The target is the thiol:disulfide interchange protein DsbD from Pseudomonadota, possibly a single domain of it.

Target sequence: MTQQTLDVTGLKCPLPILRAKKALAALETGDELTVLATDAGAPDDFAAFCKQTGHALLASETLDGGVFKLVLKHK

Starting antibody Fv, numbered sequentially along each chain: VH: QVQLVQSGAEVKKPGASVKVSCKAFGYTFTDDAIHWVRQAPGQGLEWVGWIIPDIGLTKYAQKFQGRVTMTRDTSISTAYMELSRLRSDDTAVYYCARLVQPDSYTKKLVWGQGTMVTVSS VL: DIQMTQSPSSVSASVGDRVTIACRASQDISNYLNWYQQRPGKAPQLLIYAASNLDSGVPSRFSGSGSGTDFTLTINSLQPEDFATYYCQQYFSSPHTFGGGTKLEIK

Folding the sequences together gives this model.
């Protein structure tokens, strides 16, 4: 199982999704991607992304400083 | 080099639907989102939504939720916007566009030429 | 939704003049603001992104400033080709709303 972190803080929709999509394409089934984002829509956007693609949304947290942490698992 | 080419003008009656196409040239269609924006005659610009063509994920302005559907055919690098239950105040030029933020590797902002949709009884 | 208010709605000016166009957001949008120019019968063209960065190929007589809620587009030494309508757009959050536009006309 590979775990990677993608920092998309400062980017606004749909850029965080586009970057996460690219990062996941380099991963394999069962690998995890942690996304750090500041776009207010990111939690909802990543939930919709996972529903659309079949990737799992394992965690969605709000950290200090308005940063969202989203943990995705490759399908 | 980068270009978005839209389908021709449409005249519709109230209650009908319209589907506007937007064909992309000069870049990898699946690398970026396509936004849709409309402009009523003599009026300002109004954002309708976006689609990410690779995965088909969409986001719509709440005003259009339930009436707009954005789709694509990646085999011909074409995005579509369909608006249903048309009424006279949907008369507008509809644009597709690539919109970018400064750190995007897709640096060139491009608008299609626009598609006039006229809704009249 | 974030409302974008442009002022003035129109302005008359002469070639060579300096013109300032204002855009105000209904809430703090940091610098997530674009400016567009639209000539009659044409699609909009990006002028400025992230409030102050000129797009490639845009003449240096255009400048943008502001952050938070208050933004300004300035055109120094107007040229004949600058007579158009100008729009601001926020992309801080969906929907990515536009201002009402400012029409710049020949005096």
């Amino acid at each position: 199982m590979t775990q990677q972190t993608l920092d998309v803080t400062g980017l606004k929709c749909p850029l965080p999704i586009l970057r996460a999509k690219k990062a996941l394409a380099a991963l394999e089934t069962g690998d995890e991607l942690t996304v750090l984002a500041t776009d207010a829509g990111a939690p909802d956007d990543f939930a919709a992304f996972c529903k659309q693609t079949g990737h799992a949304l394992l965690a969605s947290e709000t950290l200090d400083g308005g940063v969202f942490k989203l943990v995705l698992k490759h399908k | 080099q980068v270009q978005l080419v839209q389908s021709g003008a449409e005249v519709k009656k109230p209650g009908a639907s319209v589907k506007v196409s937007c064909k992309a040239f000069g870049y990898t269609f699946t690398d970026d989102a396509i936004h849709w924006v409309r402009q009523a005659p003599g009026q300002g610009l109004e954002w309708v939504g976006w689609i990410i063509p690779d995965i088909g994920l969409t986001k719509y302005a709440q005003k259009f939720q339930g009436r707009v559907t954005m789709t694509r055919d990646t085999s011909i690098s074409t995005a579509y916007m369909e608006l249903s239950r048309l009424r006279s105040d949907d008369t507008a030029v509809y644009y597709c566009a690539r919109l970018v933020q400064p750190d995007s590797y897709t640096k060139k902002l491009v608008w299609g030429q626009g598609t006039m949709v006229t809704v009249s009884s | 939704d974030i409302q974008m208010t442009q002022s003035p709605s129109s302005v008359s000016a002469s070639v060579g003049d300096r013109v300032t166009i204002a855009c105000r957001a209904s809430q703090d949008i940091s610098n997530y603001l674009n400016w567009y120019q639209q000539r009659p019968g044409k699609a909009p063209q990006l002028l400025i992104y992230a409030a102050s960065n000129l797009d490639s190929g845009v003449p240096s007589r255009f400048s943008g400033s502001g952050s938070g809620t208050d933004f300004t587009l300035t055109i120094n030494s107007l040229q004949p080709e600058d007579f158009a309508t100008y729009y601001c757009q926020q992309y801080f959050s969906s929907p990515h709303t536009f201002g009402g536009g400012t029409k710049l006309e020949i005096k």

All structures here are computed, so every effect on binding is a prediction rather than a measurement.

What does VH I55L do, given that Ile55 in CDR-H2 rests against the target's Lys21, Phe49 and Thr53 and hydrogen-bonds through its backbone to Gln52? The variant ranks far lower than the start, which remains the working design. No reliable bound pose emerges. Leucine has isoleucine's size but branches farther from the backbone, so this helical surface may be selective about shape.

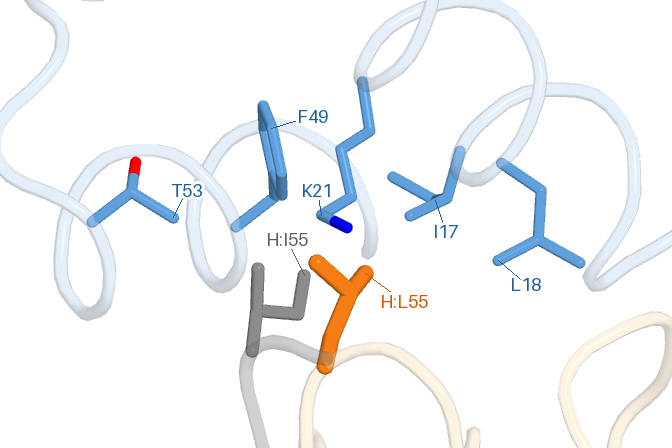
VH I55L, with the old side chain in gray, the new one in orange, and target residues Ile17, Leu18, Lys21, Phe49 and Thr53 in blue. Dashes in these pictures mark polar contacts in a single prediction; the discussion ignores those that don't recur across predictions.

Nearby, VH Ile52 touches the target's Ile17, Leu18 and Lys21. How does I52F fare? It underperforms badly in silico and cannot be placed on the target with confidence. A rigid aromatic ring probably needs more room than this helix face allows.

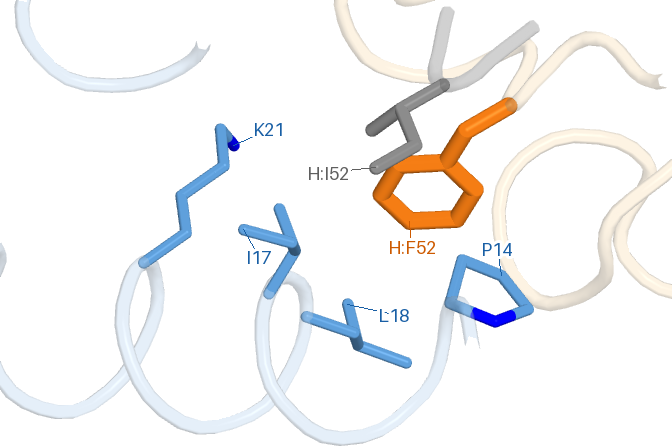
VH I52F beside target Pro14, Ile17, Leu18 and Lys21.

VH Asp31, in CDR-H1, only grazes target Leu18. What follows from D31I? The variant is expected to be a much weaker binder, and its pose is uncertain. So faint an original contact does not explain a loss this large.

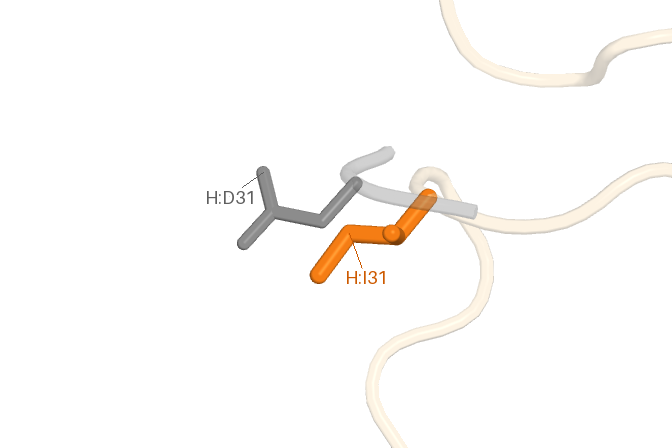
VH D31I, with no target residue near enough to draw.

In CDR-H2, Trp50 lies against target Pro14, while Leu57 meets target Ala48, Phe49 and Gln52. Where does VH W50S + L57V rank? It ranks far lower, with no trustworthy model of the complex. Both replacements shrink a side chain and plausibly remove hydrophobic packing, but their effects cannot be separated.

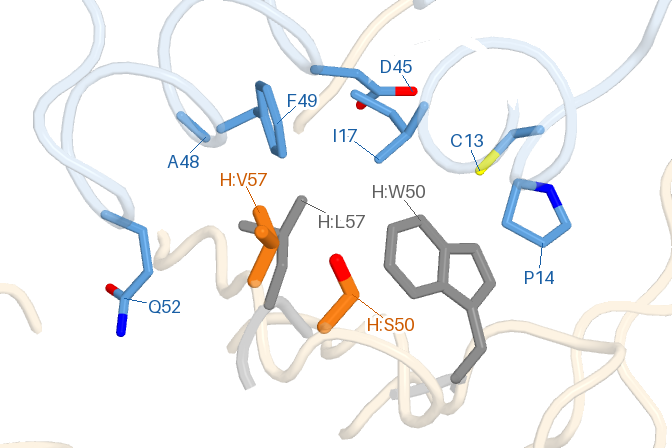
VH W50S + L57V among target residues including Pro14, Ala48, Phe49 and Gln52.

VH Asp54 forms a salt bridge with target Lys21. What happens when it changes along with Leu57, in VH D54L + L57F? Much weaker binding is predicted, and no dependable pose is found. Leucine cannot pair with lysine's charge, and phenylalanine adds bulk against a helix. Either or both could be responsible.

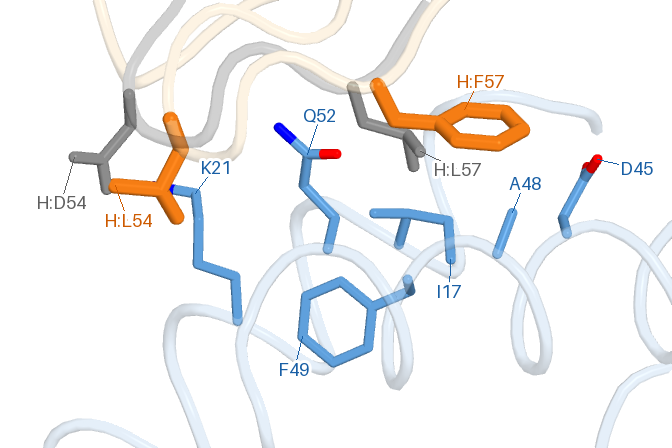
VH D54L + L57F laid onto the earlier design's pose, near target Lys21, Ala48, Phe49 and Gln52.

Back at VH Ile55, next to target Lys21, Phe49 and Thr53, what is the effect of I55V? This variant underperforms by a wide margin in silico. Valine keeps the Phe49 and Thr53 contacts and the backbone bond to Gln52 but loses Lys21, and VH Asp103 loses its backbone hydrogen bond to target Arg19. Together with the leucine result, this suggests that both isoleucine's reach and its branching matter.

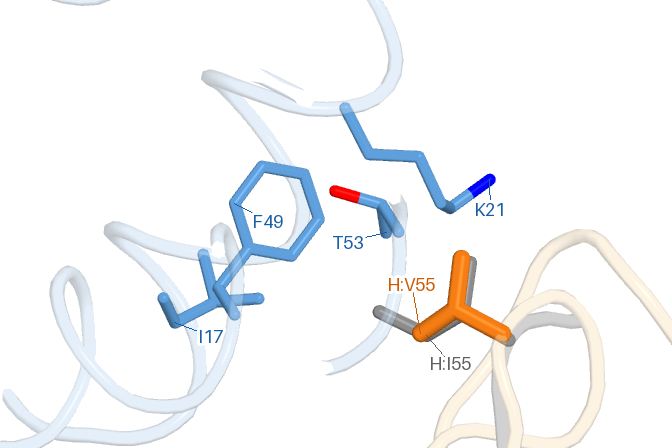
VH I55V with target Ile17, Lys21, Phe49 and Thr53.

How does VH D32L compare, when Asp32 in CDR-H1 makes just a glancing contact with target Leu18? It ranks far lower, so the start is still the working design. There is no reliable pose to interpret. The aspartate may support the loop's conformation, though the contacts do not show this.

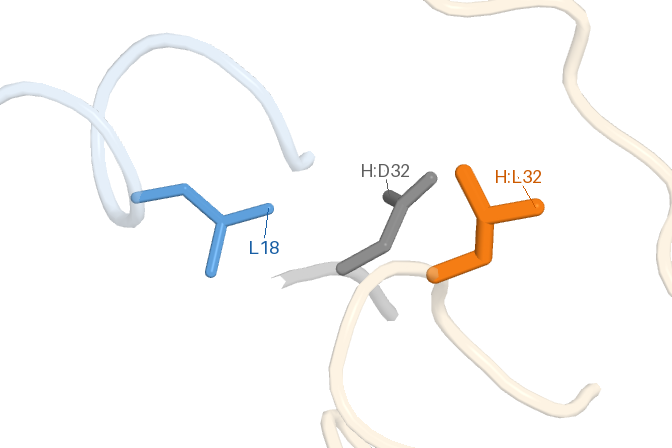
VH D32L near target Leu18.

VL His96, in CDR-L3, sits against target Cys13. What does H96F bring? The variant is expected to be a stronger binder and becomes the working design. Phe96 touches the same cysteine, although the backbone bond from VH Asp103 to target Arg19 disappears. A nonpolar ring probably suits the sulfur-bearing side chain better than the more polar imidazole does.

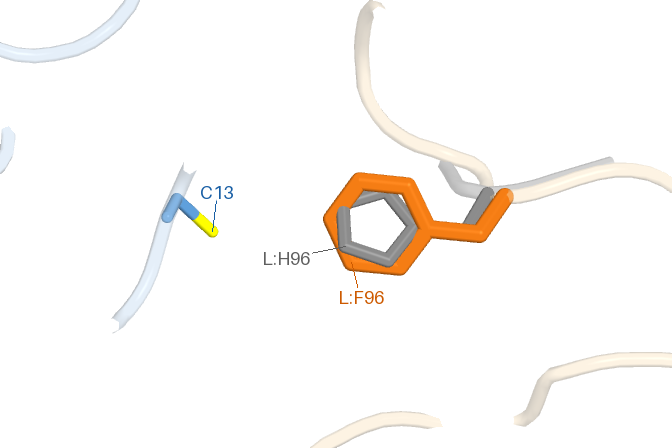
VL H96F beside target Cys13.

VH Lys107, in CDR-H3, has no consistent contact with the target. Does K107Q make a difference? It outperforms the working design in silico and is carried forward. Gln107 lies against target Lys12 and Leu15 and hydrogen-bonds to the backbone of Cys13. Among other gains, VH Leu99 now reaches target Pro14 and Leu15. A neutral amide can pair with exposed loop backbone, and removing a positive charge near Lys12 may also help.

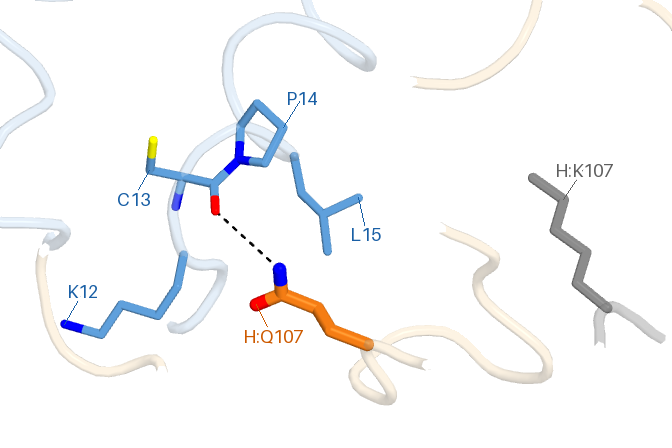
VH K107Q, with the old binder laid onto the new pose, near target Lys12, Cys13, Pro14 and Leu15.

In the same CDR, VH Gln101 now touches target Leu15 and hydrogen-bonds to Arg19. How does Q101F rank? It comes out about level and is not adopted. The ring settles against target Leu18, Arg19 and Lys22, so new packing may roughly offset the lost hydrogen bond and Leu15 contact.

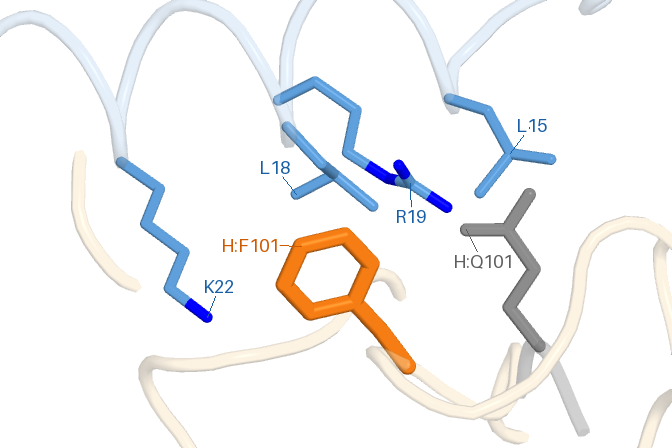
VH Q101F, with the old binder laid onto the new pose, near target Leu15, Leu18, Arg19 and Lys22.

Also in CDR-H3, Ser104 brushes target Leu11 and Arg19, while Thr106 has no lasting partner on the target. What comes of VH S104Y + T106S? The pair ranks higher, and both replacements enter the working design. Tyr104 packs against Leu11 and Arg19 and hydrogen-bonds to the backbone of target Asp7, while Ser106 remains unengaged. VH Leu99 loses target Leu15, and VL Tyr32 stops packing against target Gly10. Tyrosine's longer reach is a plausible explanation, but neither replacement is tested alone.

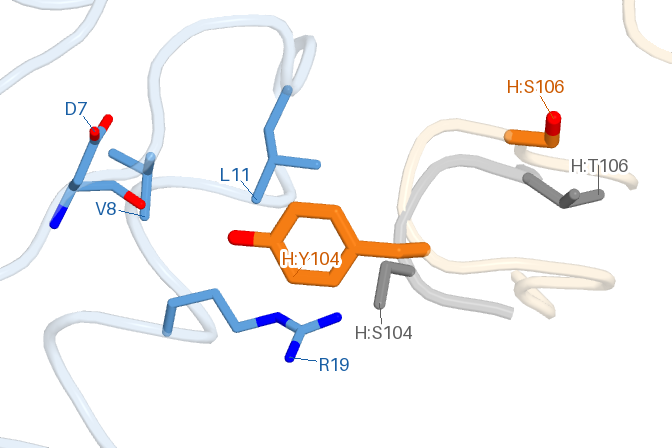
VH S104Y + T106S with target Asp7, Val8, Leu11 and Arg19.

VH Leu57 still meets target Ala48, Phe49 and Gln52, and VH Gln107 now bonds to the backbone of target Lys12 and Cys13 while touching Leu15. What is predicted for L57F + Q107V? This variant is expected to be a far weaker binder. Val107 retains Leu15 but has no side-chain group for hydrogen bonding. Phe57 adds target Ile17 and VH Ile52 gains target Pro14, while VH Ile55 loses Thr53 and VH Leu99 loses Pro14. Missing hydrogen bonds and shifted packing could both contribute.

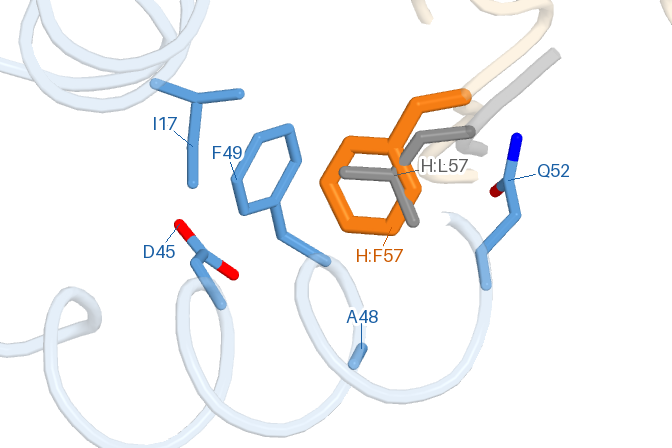
The VH L57F replacement of this pair, with target Ile17, Asp45, Ala48, Phe49 and Gln52.

VL Tyr32, in CDR-L1, hydrogen-bonds to the backbone of target Gly10 and leans on Lys12. What does Y32H do? Predicted binding is essentially unchanged, and the working design keeps tyrosine. Histidine preserves the Lys12 contact, but the Gly10 bond goes, as does the bond from VH Tyr104 to target Asp7. A ring against Lys12 may count for more than either bond.

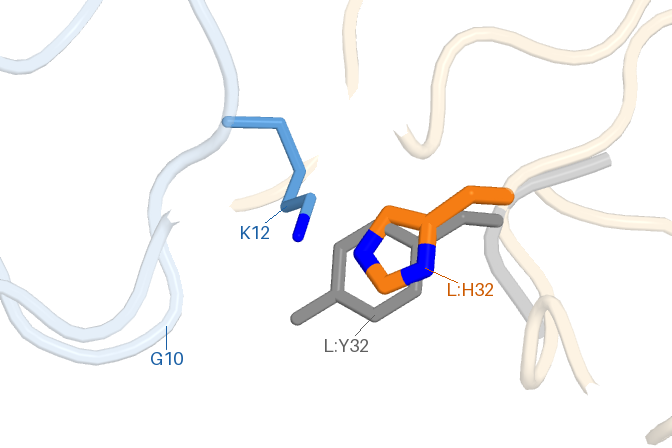
VL Y32H beside target Gly10 and Lys12.

What about VH L57F alone, where leucine contacts target Ala48, Phe49 and Gln52? It underperforms in silico, so leucine stays. Phenylalanine keeps those partners and adds Ile17, but VH Ile55 again loses target Thr53, suggesting that the ring disturbs its neighbor's fit. The drop is smaller than for L57F + Q107V, which implies a further cost from replacing Gln107.

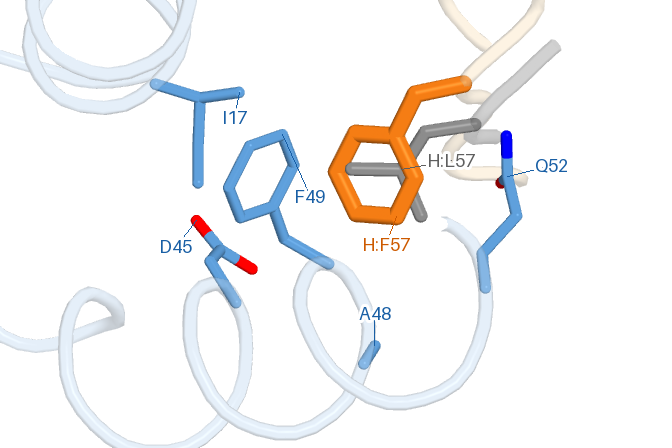
VH L57F with target Ile17, Asp45, Ala48, Phe49 and Gln52.

VH Ile34, in CDR-H1, makes no regular contact with the target. How does I34M fare? It ranks about the same and is left out. Methionine likewise stays off the target, which probably explains the tolerance, although VL Tyr91 loses its contact with target Lys12.

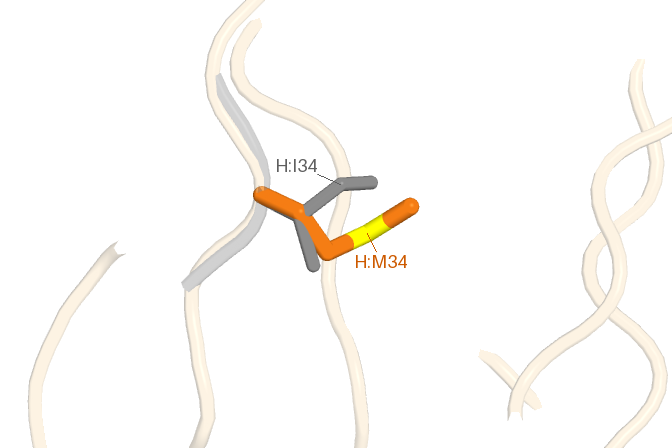
VH I34M, with no target residue close enough to show.

The best design of the series carries VL H96F and VH S104Y + T106S + K107Q. It ranks far higher than the start, and its interface is modeled with confidence.

Its sequence: VH: QVQLVQSGAEVKKPGASVKVSCKAFGYTFTDDAIHWVRQAPGQGLEWVGWIIPDIGLTKYAQKFQGRVTMTRDTSISTAYMELSRLRSDDTAVYYCARLVQPDYYSQKLVWGQGTMVTVSS VL: DIQMTQSPSSVSASVGDRVTIACRASQDISNYLNWYQQRPGKAPQLLIYAASNLDSGVPSRFSGSGSGTDFTLTINSLQPEDFATYYCQQYFSSPFTFGGGTKLEIK

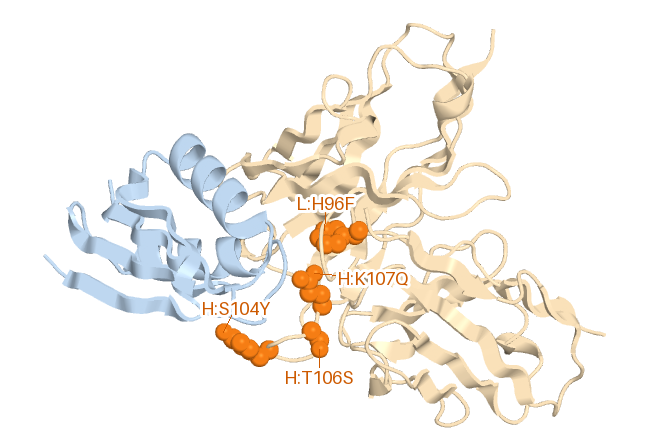
The whole final complex, with the target in pale blue, the binder in pale orange and side chains that differ from the start as orange spheres.

Against the target's helices, the predictions favor closely fitted aliphatic side chains: VH Ile52, Ile55 and Leu57. Beside them, VH Asp54 and Lys59 form salt bridges with target Lys21 and Asp45, respectively. Along the target's loop from Gly10 to Pro14, they favor rings and a neutral hydrogen-bonding group: VL Phe96 on Cys13, VH Trp50 on Cys13 and Pro14, VL Tyr32, Tyr91 and Phe92 around Lys12, and the amide of VH Gln107 on the backbone. VH Tyr104, over target Leu11 and Arg19, is favored in combination with VH Ser106.

VH positions 34 and 101 and VL position 32 tolerate the alternatives tried. The predictions argue against phenylalanine at VH 52 or 57, reshaping VH Ile55, giving up the amide at VH 107, and making VH Asp31 or Asp32 hydrophobic, however little those aspartates touch the target. VH Trp50 and Asp54 also look worth keeping, though that evidence comes only from paired replacements.